Researcher: How does a nanobody grip strands where exposed hydrophobic side chains lie among charged groups and backbone atoms seeking hydrogen bonds? That is the problem posed by this archaeal PUA domain-containing protein.

The target is: MSNSPDHLRKIRSIADYQLRRGAGEALFPKGVTVDLSPTTKRIRFISLNGELLATLKPTNSLFALTLAGASRLLKEFKPVTLRVIINKDVEEVIRHGNNVFSKHVISADNEIRPLDEVLVVNSGDTLLAVGRAILTGEEMLAFKRGIAVKIRRGVDGGNHE

The starting nanobody is: QVQLQESGGGLVQPGGSLRLSCAASGFSLSDAFLRWYRQAPGEEREFVAFIISSSGSTNYADSVKGRFTISRDNGKNTLYLQMNSLKPEDTAVYFCVATLDVGSESWGQGTQVTVSS

Computed backbone of the complex, before any changes:
């Protein structure tokens, strides 16, 4: 039930649609475990070997990525796809989960749309955080003020005590 | 206030058993992605076991498979880890971990398990 082939095809299809073609296979290899809501029976948590990769929101049917999920996409897609590249001056604060402001962005995937899940990286393509775009990729580069990406989790900011 | 409180750790000889408990408050265990992790001194946290919320099916790290059993009691809102045939390499701080949504991860304070002859 929780590992049916239909669930794997469905989550892969959603990821391809939400993110980019090929994201489904990259994010969700064979062997992922799918956990359903006990009340609604809808897909909710997707993990691999006990590591959570993504959650699927029932209200909008879109994934929110963990750092582990984001790392899988980073490995599969070459720069600049899905990336927001930030300057060195703010790397440390972004690693700790602070939001990305437009002035921090030195490059971005032009196909990014608001609400997209994005990979926040340094110029060396090292993952710093995962979050949700507030601006398009073009707006991030054009605007000098405002939040570009709302960070969900920085690589050094995993403590929620 | 989401909280997790582990208990049941201690000092035990090789071959012994311990049962860890993790009492949850502020949320229902049935709503969360639930697991146990452990961390030995100077090492990274290591996955131990998880339980699938919807089916109750379980999964274990190879190093503990056949010796450890994860379970839950939704009525008591408590997650358990039964540890049998304990070995010195099981010595670690054990954490229960619950995720309600991405970015909503809660960790207990940890409970020390020491296995020594």
């Amino acid at each position: 039930m929780s590992n049916s082939p239909d669930h794997l095809r469905k989550i892969r299809s959603i990821a391809d649609y939400q993110l980019r073609r090929g994201a489904g296979e990259a994010l969700f290899p064979k062997g992922v475990t799918v956990d359903l809501s006990p009340t609604t029976k809808r897909i909710r948590f997707i993990s691999l070997n006990g590591e959570l990769l993504a959650t699927l929101k029932p209200t909008n049917s879109l994934f929110a990525l963990t750092l582990a999920g984001a790392s899988r996409l980073l490995k599969e897609f070459k720069p600049v796809t899905l990336r927001v590249i930030i300057n060195k001056d703010v790397e440390e604060v972004i690693r700790h989960g602070n939001n990305v402001f437009s002035k921090h962005v030195i490059s971005a995937d032009n196909e990014i749309r608001p609400l997209d899940e994005v990979l926040v990286v340094n110029s060396g393509d090292t993952l710093l955080a995962v979050g949700r775009a507030i601006l398009t990729g073009e707006e991030m580069l054009a605007f000098k003020r405002g939040i570009a990406v709302k960070i969900r989790r920085g690589v050094d900011g995993g403590n929620h005590e | 206030q989401v909280q997790l409180q582990e208990s049941g750790g201690g000092l035990v000889q090789p071959g012994g058993s311990l049962r860890l408990s993790c009492a949850a408050s502020g949320f229902s265990l049935s709503d969360a992605f639930l697991r146990w992790y452990r961390q030995a001194p100077g090492e990274e946290r290591e996955f131990v076991a998880f339980i699938i919320s919807s089916s109750g099916s379980t999964n274990y790290a190879d190093s503990v498979k056949g010796r450890f059993t994860i379970s839950r009691d939704n009525g008591k809102n408590t997650l358990y880890l039964q540890m049998n045939s304990l070995k010195p390499e099981d010595t670690a701080v054990y954490f229960c971990v619950a995720t309600l949504d991405v970015g909503s991860e809660s960790w207990g304070q940890g409970t020390q398990v020491t296995v020594s002859s």

Modeller: Every structure and binding change here is computed, with none measured experimentally. Numbering runs sequentially along each chain rather than following an antibody scheme.

Researcher: In the binder's CDR2, Ser54 hydrogen-bonds to target Asp35 and the Leu36 backbone. Is S54I a gain or a loss for binding?

Modeller: Seemingly neither; the prediction is a wash, so the start remains the working design. Isoleucine keeps the backbone bond to target Asp35 and lies against Leu36, Pro38 and Lys41, perhaps offsetting the lost hydroxyl bonds.

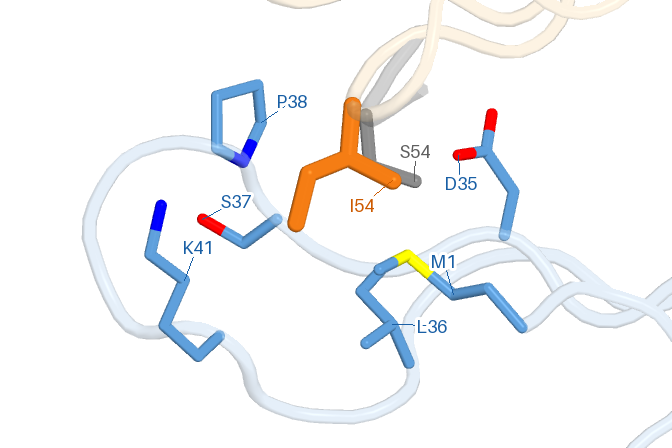
S54I beside target Asp35, Leu36, Pro38 and Lys41, with the old side chain gray, the new orange and target residues blue. In every panel, a dashed line is a polar contact in that particular model; the text follows the consensus of the predictions, so the two can differ.

Researcher: Binder Ser53 bonds through its backbone to target Asp35, and CDR3's Thr99 rests on target Leu52. Would S53T with T99E mature affinity?

Modeller: No, predicted affinity erodes. No reliable pose emerges; a charge beside leucine may be unfavorable, but either mutation could be responsible.

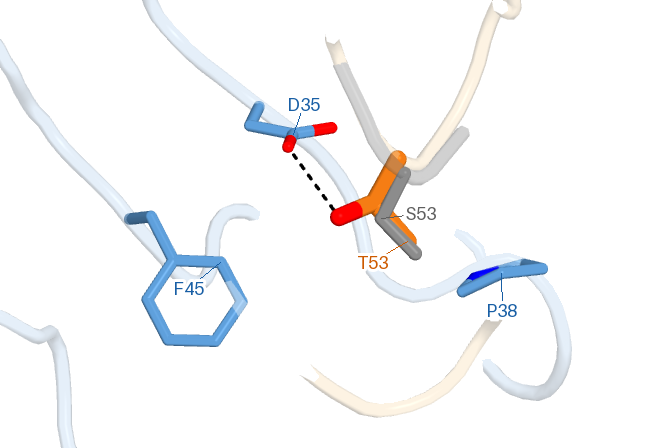
S53T beside target Asp35, Pro38 and Phe45.

Researcher: Binder Ser54 holds target Asp35 and Leu36, while CDR3's Gly103 and Glu105 graze target Arg152 and Arg153, respectively, and His160. Do S54G, G103N and E105V together strengthen the hold?

Modeller: No, modelled binding gets weaker. The binder's placement is uncertain, so contacts cannot say why.

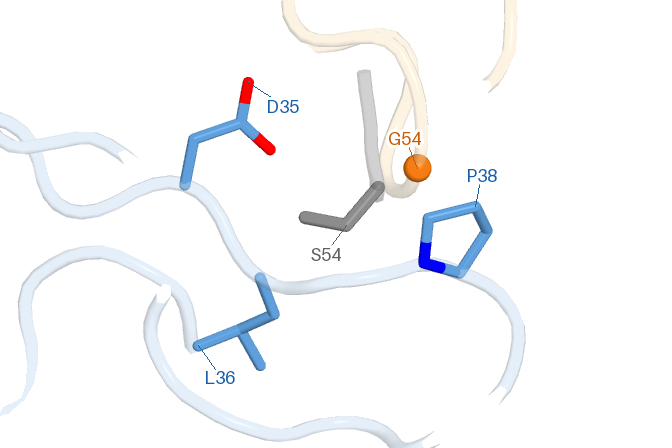
S54G, overlaid on the earlier pose, with target Asp35, Leu36 and Pro38.

Researcher: Is G103D alone, replacing that glycine near target Arg152, a gain or a loss?

Modeller: Neither, by prediction, and it is set aside. The aspartate leans on target Arg152, while binder Val102 loses contact with target Leu65.

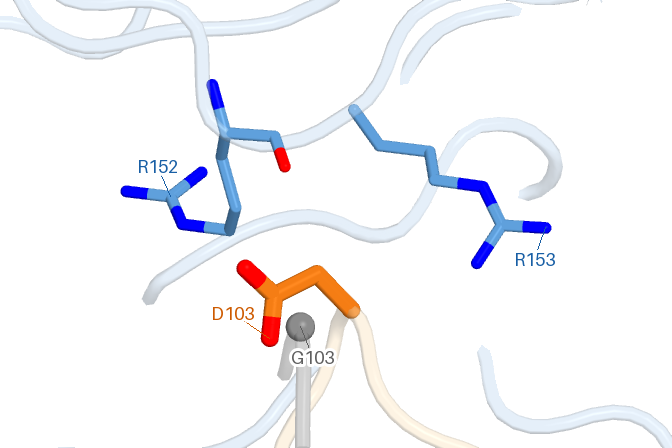
G103D beside target Arg152 and Arg153.

Researcher: CDR3's Val102 sits against target Thr55, Ala64, Leu65, Thr66 and Arg152. Would V102S count as affinity-maturing?

Modeller: Yes, predicted affinity rises greatly, and this becomes the working design. The binder shifts, with serine only brushing target Thr55, Lys57, Pro58 and Ala64, and the backbone bond to target Arg44 passes from binder Asp31 to Ser30. A small polar residue may let the loop settle better along the strand.

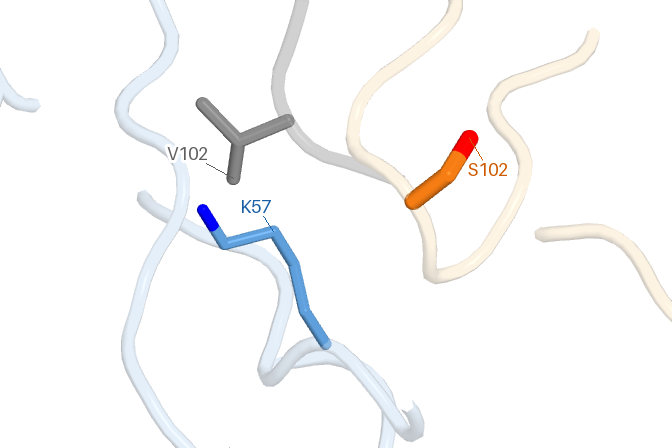
V102S near target Lys57, with the old binder overlaid on the new pose.

Researcher: Binder Ser53 now hydrogen-bonds to target Arg44. Does S53R strengthen the grip?

Modeller: No, computed binding gets much weaker, although arginine bonds to target Asp35 and Leu36 and meets Pro38 and Phe45. A bulky positive group near target Arg44 may cost more than those contacts repay.

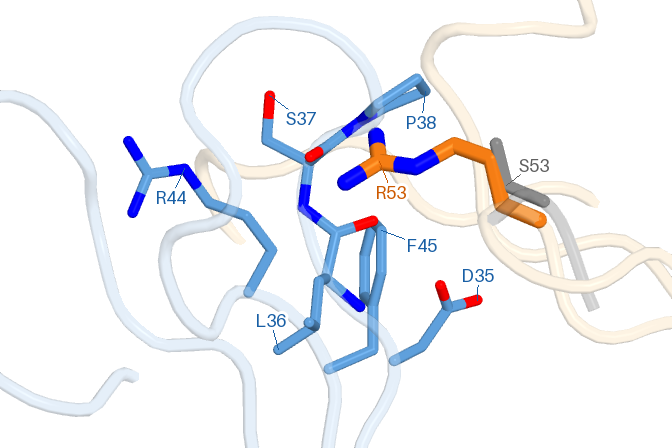
S53R among target Asp35, Leu36, Pro38, Arg44 and Phe45.

Researcher: CDR2's Ile52 hardly reaches target Thr33 and Asp35. Is I52L a gain or a loss?

Modeller: A predicted wash, so isoleucine stays. Leucine fits more closely against both, apparently too small a difference to matter here.

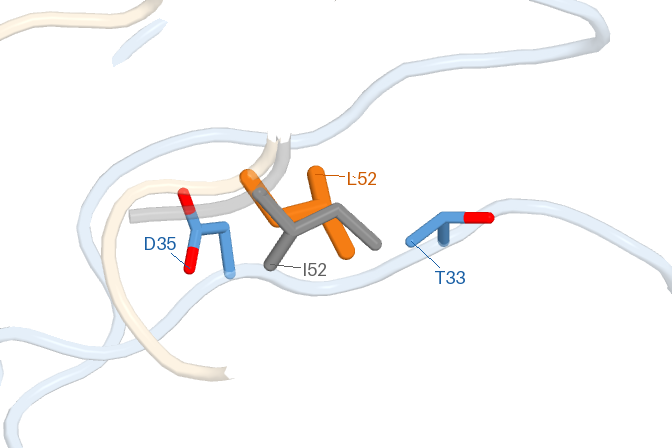
I52L beside target Thr33 and Asp35.

Researcher: The backbone of binder Gly103 now bonds to target Thr55. Would G103Y mature affinity?

Modeller: No, expected affinity erodes sharply. There is no dependable pose, but an aromatic ring may not fit where the loop approaches so closely.

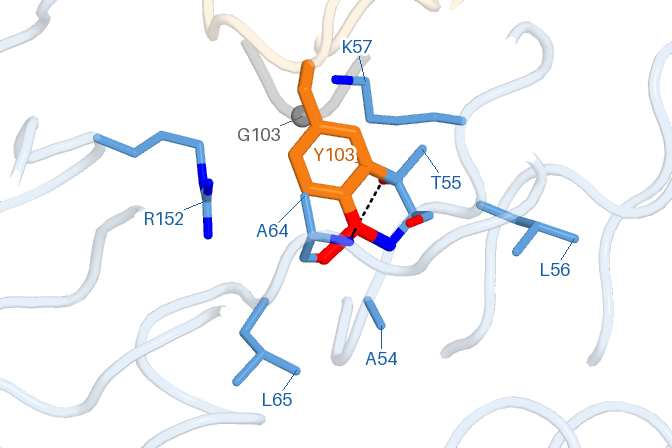
G103Y among target Thr55, Lys57, Ala64 and Arg152.

Researcher: Binder Thr99 still rests on target Leu52. Does T99Y tighten the hold?

Modeller: No, predicted binding gets far weaker. Tyrosine reaches target Leu52 and Thr66, but binder Asp101 and Gly103 lose their backbone bonds to target Thr55. The ring probably levers CDR3 off the strand.

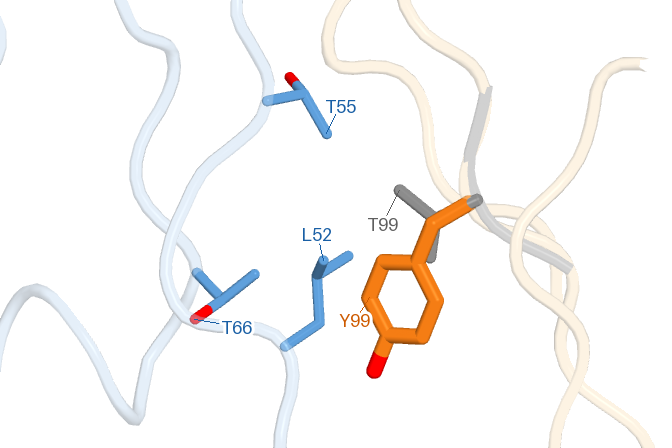
T99Y beside target Leu52, Thr55 and Thr66.

Researcher: Binder Ile52 skims target Thr33 and Asp35, binder Ser53 bonds to target Arg44, and CDR3's Asp101 contacts target Phe45, Pro58 and Thr55. Are I52V, S53G and D101T together a gain or a loss?

Modeller: Seemingly neither in the prediction, and none is kept. Valine meets target Asp35 and Phe45, glycine has no lasting partner, and threonine touches target Arg44 and Phe45 while retaining the Thr55 bond. Binder Ser54 takes over bonding to target Arg44, possibly compensating.

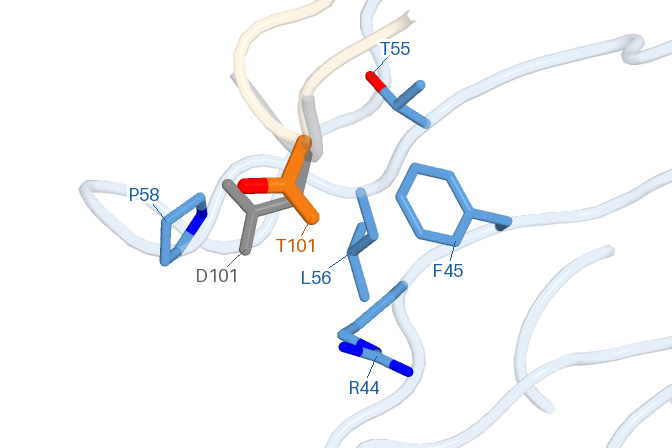
D101T beside target Arg44, Phe45, Thr55 and Pro58.

Researcher: CDR1's Phe33 covers target Phe45, Ser47 and Leu52, while binder Asp101 and Gly103 bond to target Thr55. Would F33W, D101P and G103R mature affinity?

Modeller: No, computed affinity falls steeply, with no trustworthy pose. Tryptophan adds bulk, proline removes a backbone donor, and arginine brings positive charge near target Arg152; any could contribute.

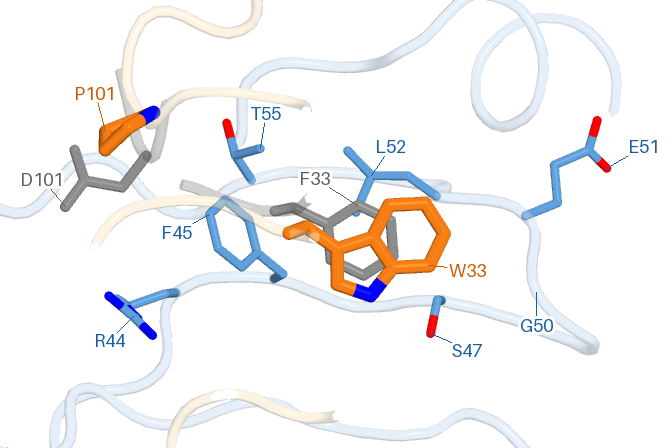
F33W and D101P with target Arg44, Phe45, Ser47, Leu52 and Thr55.

Researcher: CDR3's Ser104 has no consistent target partner. Does S104R strengthen binding?

Modeller: No, modelled binding stays roughly where it was, and serine remains. Arginine finds no partner either, which probably explains the indifference.

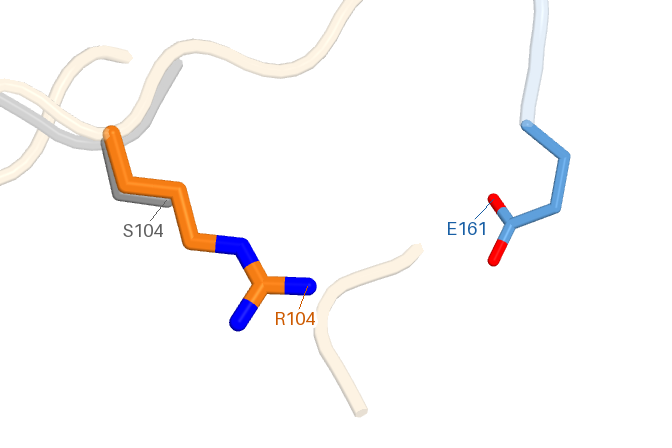
S104R with target Glu161.

Researcher: Binder Ser102 lightly touches target Thr55, Lys57, Pro58 and Ala64. Is S102G a gain or a loss?

Modeller: A large predicted loss. Glycine also makes only glancing contacts, while binder Asp101 leaves target Phe45 and binder Trp107 leaves target Arg153. With valine also inferior to serine, this position may need smallness combined with a hydroxyl or a less flexible backbone.

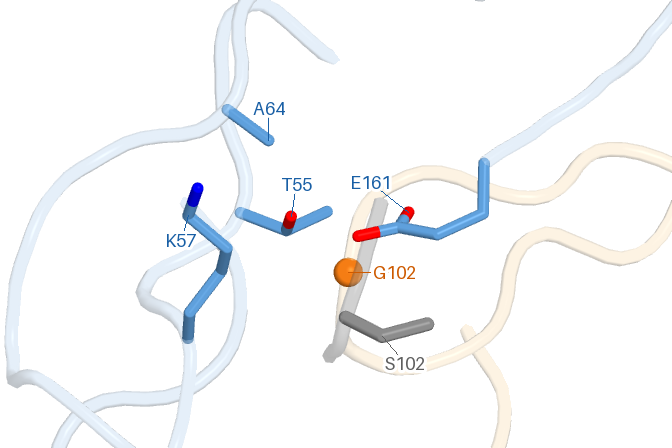
S102G among target Thr55, Lys57, Ala64 and Glu161.

Researcher: Binder Ile52 grazes target Thr33 and Asp35, binder Thr99 meets target Leu52, and binder Gly103 bonds to target Thr55. Would I52L, T99S and G103D together mature affinity?

Modeller: Yes, predicted affinity improves, and all three enter the working design. In a shifted pose, leucine presses on target Thr33 and Asp35, serine skims Phe45 and Leu52, and aspartate forms a salt bridge with target Arg152 and a backbone bond to Arg153. Binder Arg35 and Tyr37 also gain bonds to the target's Gly50 backbone. Charge pairing plausibly helps, but no mutation earns sole credit: I52L alone is neutral, as is G103D in the starting design.

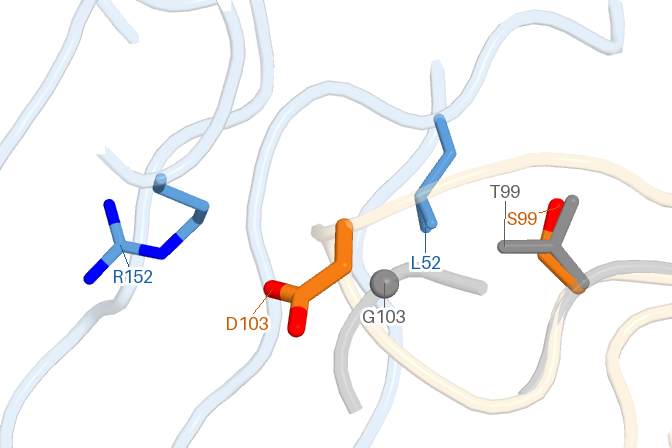
G103D and T99S with target Leu52 and Arg152, the old binder overlaid on the new pose.

Researcher: CDR1's Ser30 brushes target Pro38 and Arg44, binder Ser53 now bonds to target Asp35 and Leu36, and CDR2's Ser57 lacks a steady partner. Do S30D, S53G and S57R strengthen the hold?

Modeller: No, expected binding gets weaker. Aspartate engages target Pro38 and Arg44, but glycine scarcely reaches Asp35 and arginine stays unpaired. Losing binder Ser53's bonds is a plausible cause, though not isolated.

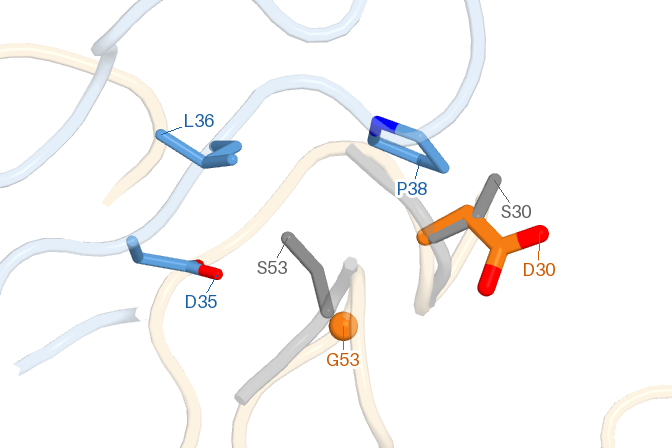
S53G and S30D with target Asp35, Leu36 and Pro38.

Researcher: Binder Ser54 bonds to target Asp35 and Leu36, and its neighbor Ser55 just reaches target Ser2. Is S54G with S55D a gain or a loss?

Modeller: A predicted gain, and both are kept. Glycine bonds through its backbone to target Asp35 and to the backbone of Leu36, while aspartate only grazes Ser2. Glycine may ease the turn against the strand, although the two mutations' effects cannot be separated.

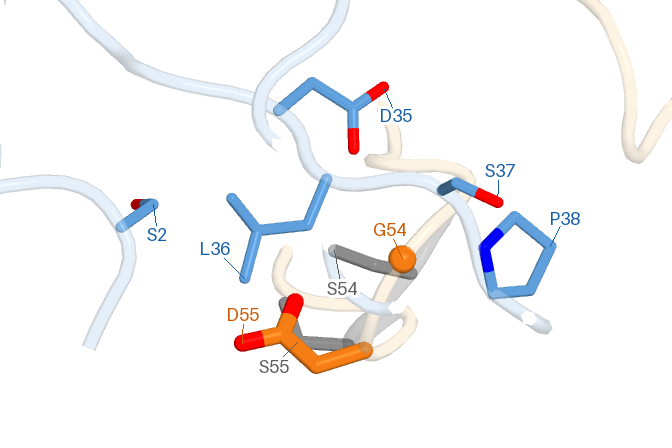
S54G and S55D with target Ser2, Asp35 and Leu36.

Researcher: Which design is best overall?

Modeller: That last one, carrying I52L, S54G, S55D, T99S, V102S and G103D. It is predicted to bind far better than the start, with a confidently modelled interface.

Its sequence is: QVQLQESGGGLVQPGGSLRLSCAASGFSLSDAFLRWYRQAPGEEREFVAFILSGDGSTNYADSVKGRFTISRDNGKNTLYLQMNSLKPEDTAVYFCVASLDSDSESWGQGTQVTVSS

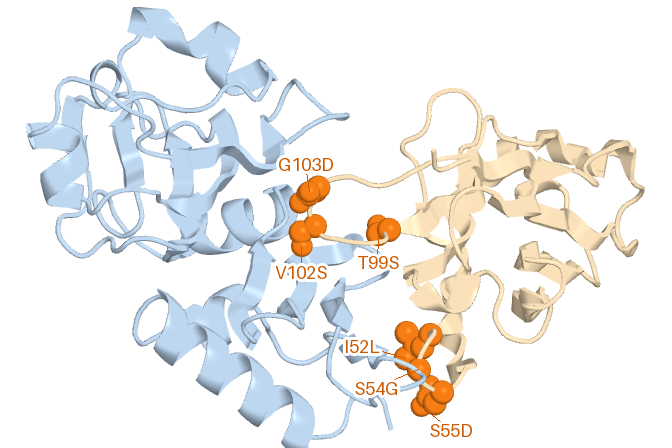
The final complex, with the target pale blue, the binder pale orange and side chains differing from the start as orange spheres.

Researcher: What does this target want from a binder?

Modeller: The predictions favor an aromatic center surrounded by compact hydrogen-bonding residues. Binder Phe33 covers target Phe45 and Leu52, binder Phe47 and Phe50 add packing, and binder Arg35 and Tyr37 hold the target's Gly50 backbone. CDR1's backbone engages target Arg44.

In CDR2, they favor an aliphatic residue at 52, serine at 53 and glycine at 54, accompanied by Asp55, along the target strand from Thr33 to Leu36. In CDR3, the clearest preference is Ser102, which ends up bonding to target Thr55 and Ala64. It is supported by a small residue at 99 and an aspartate at 103 facing target Arg152.

They disfavor arginine at binder position 53, tyrosine at 99 or 103, and valine or glycine at 102. Extra side-chain contacts seem a poor trade when their bulk keeps the loops from lying close to the target's strands.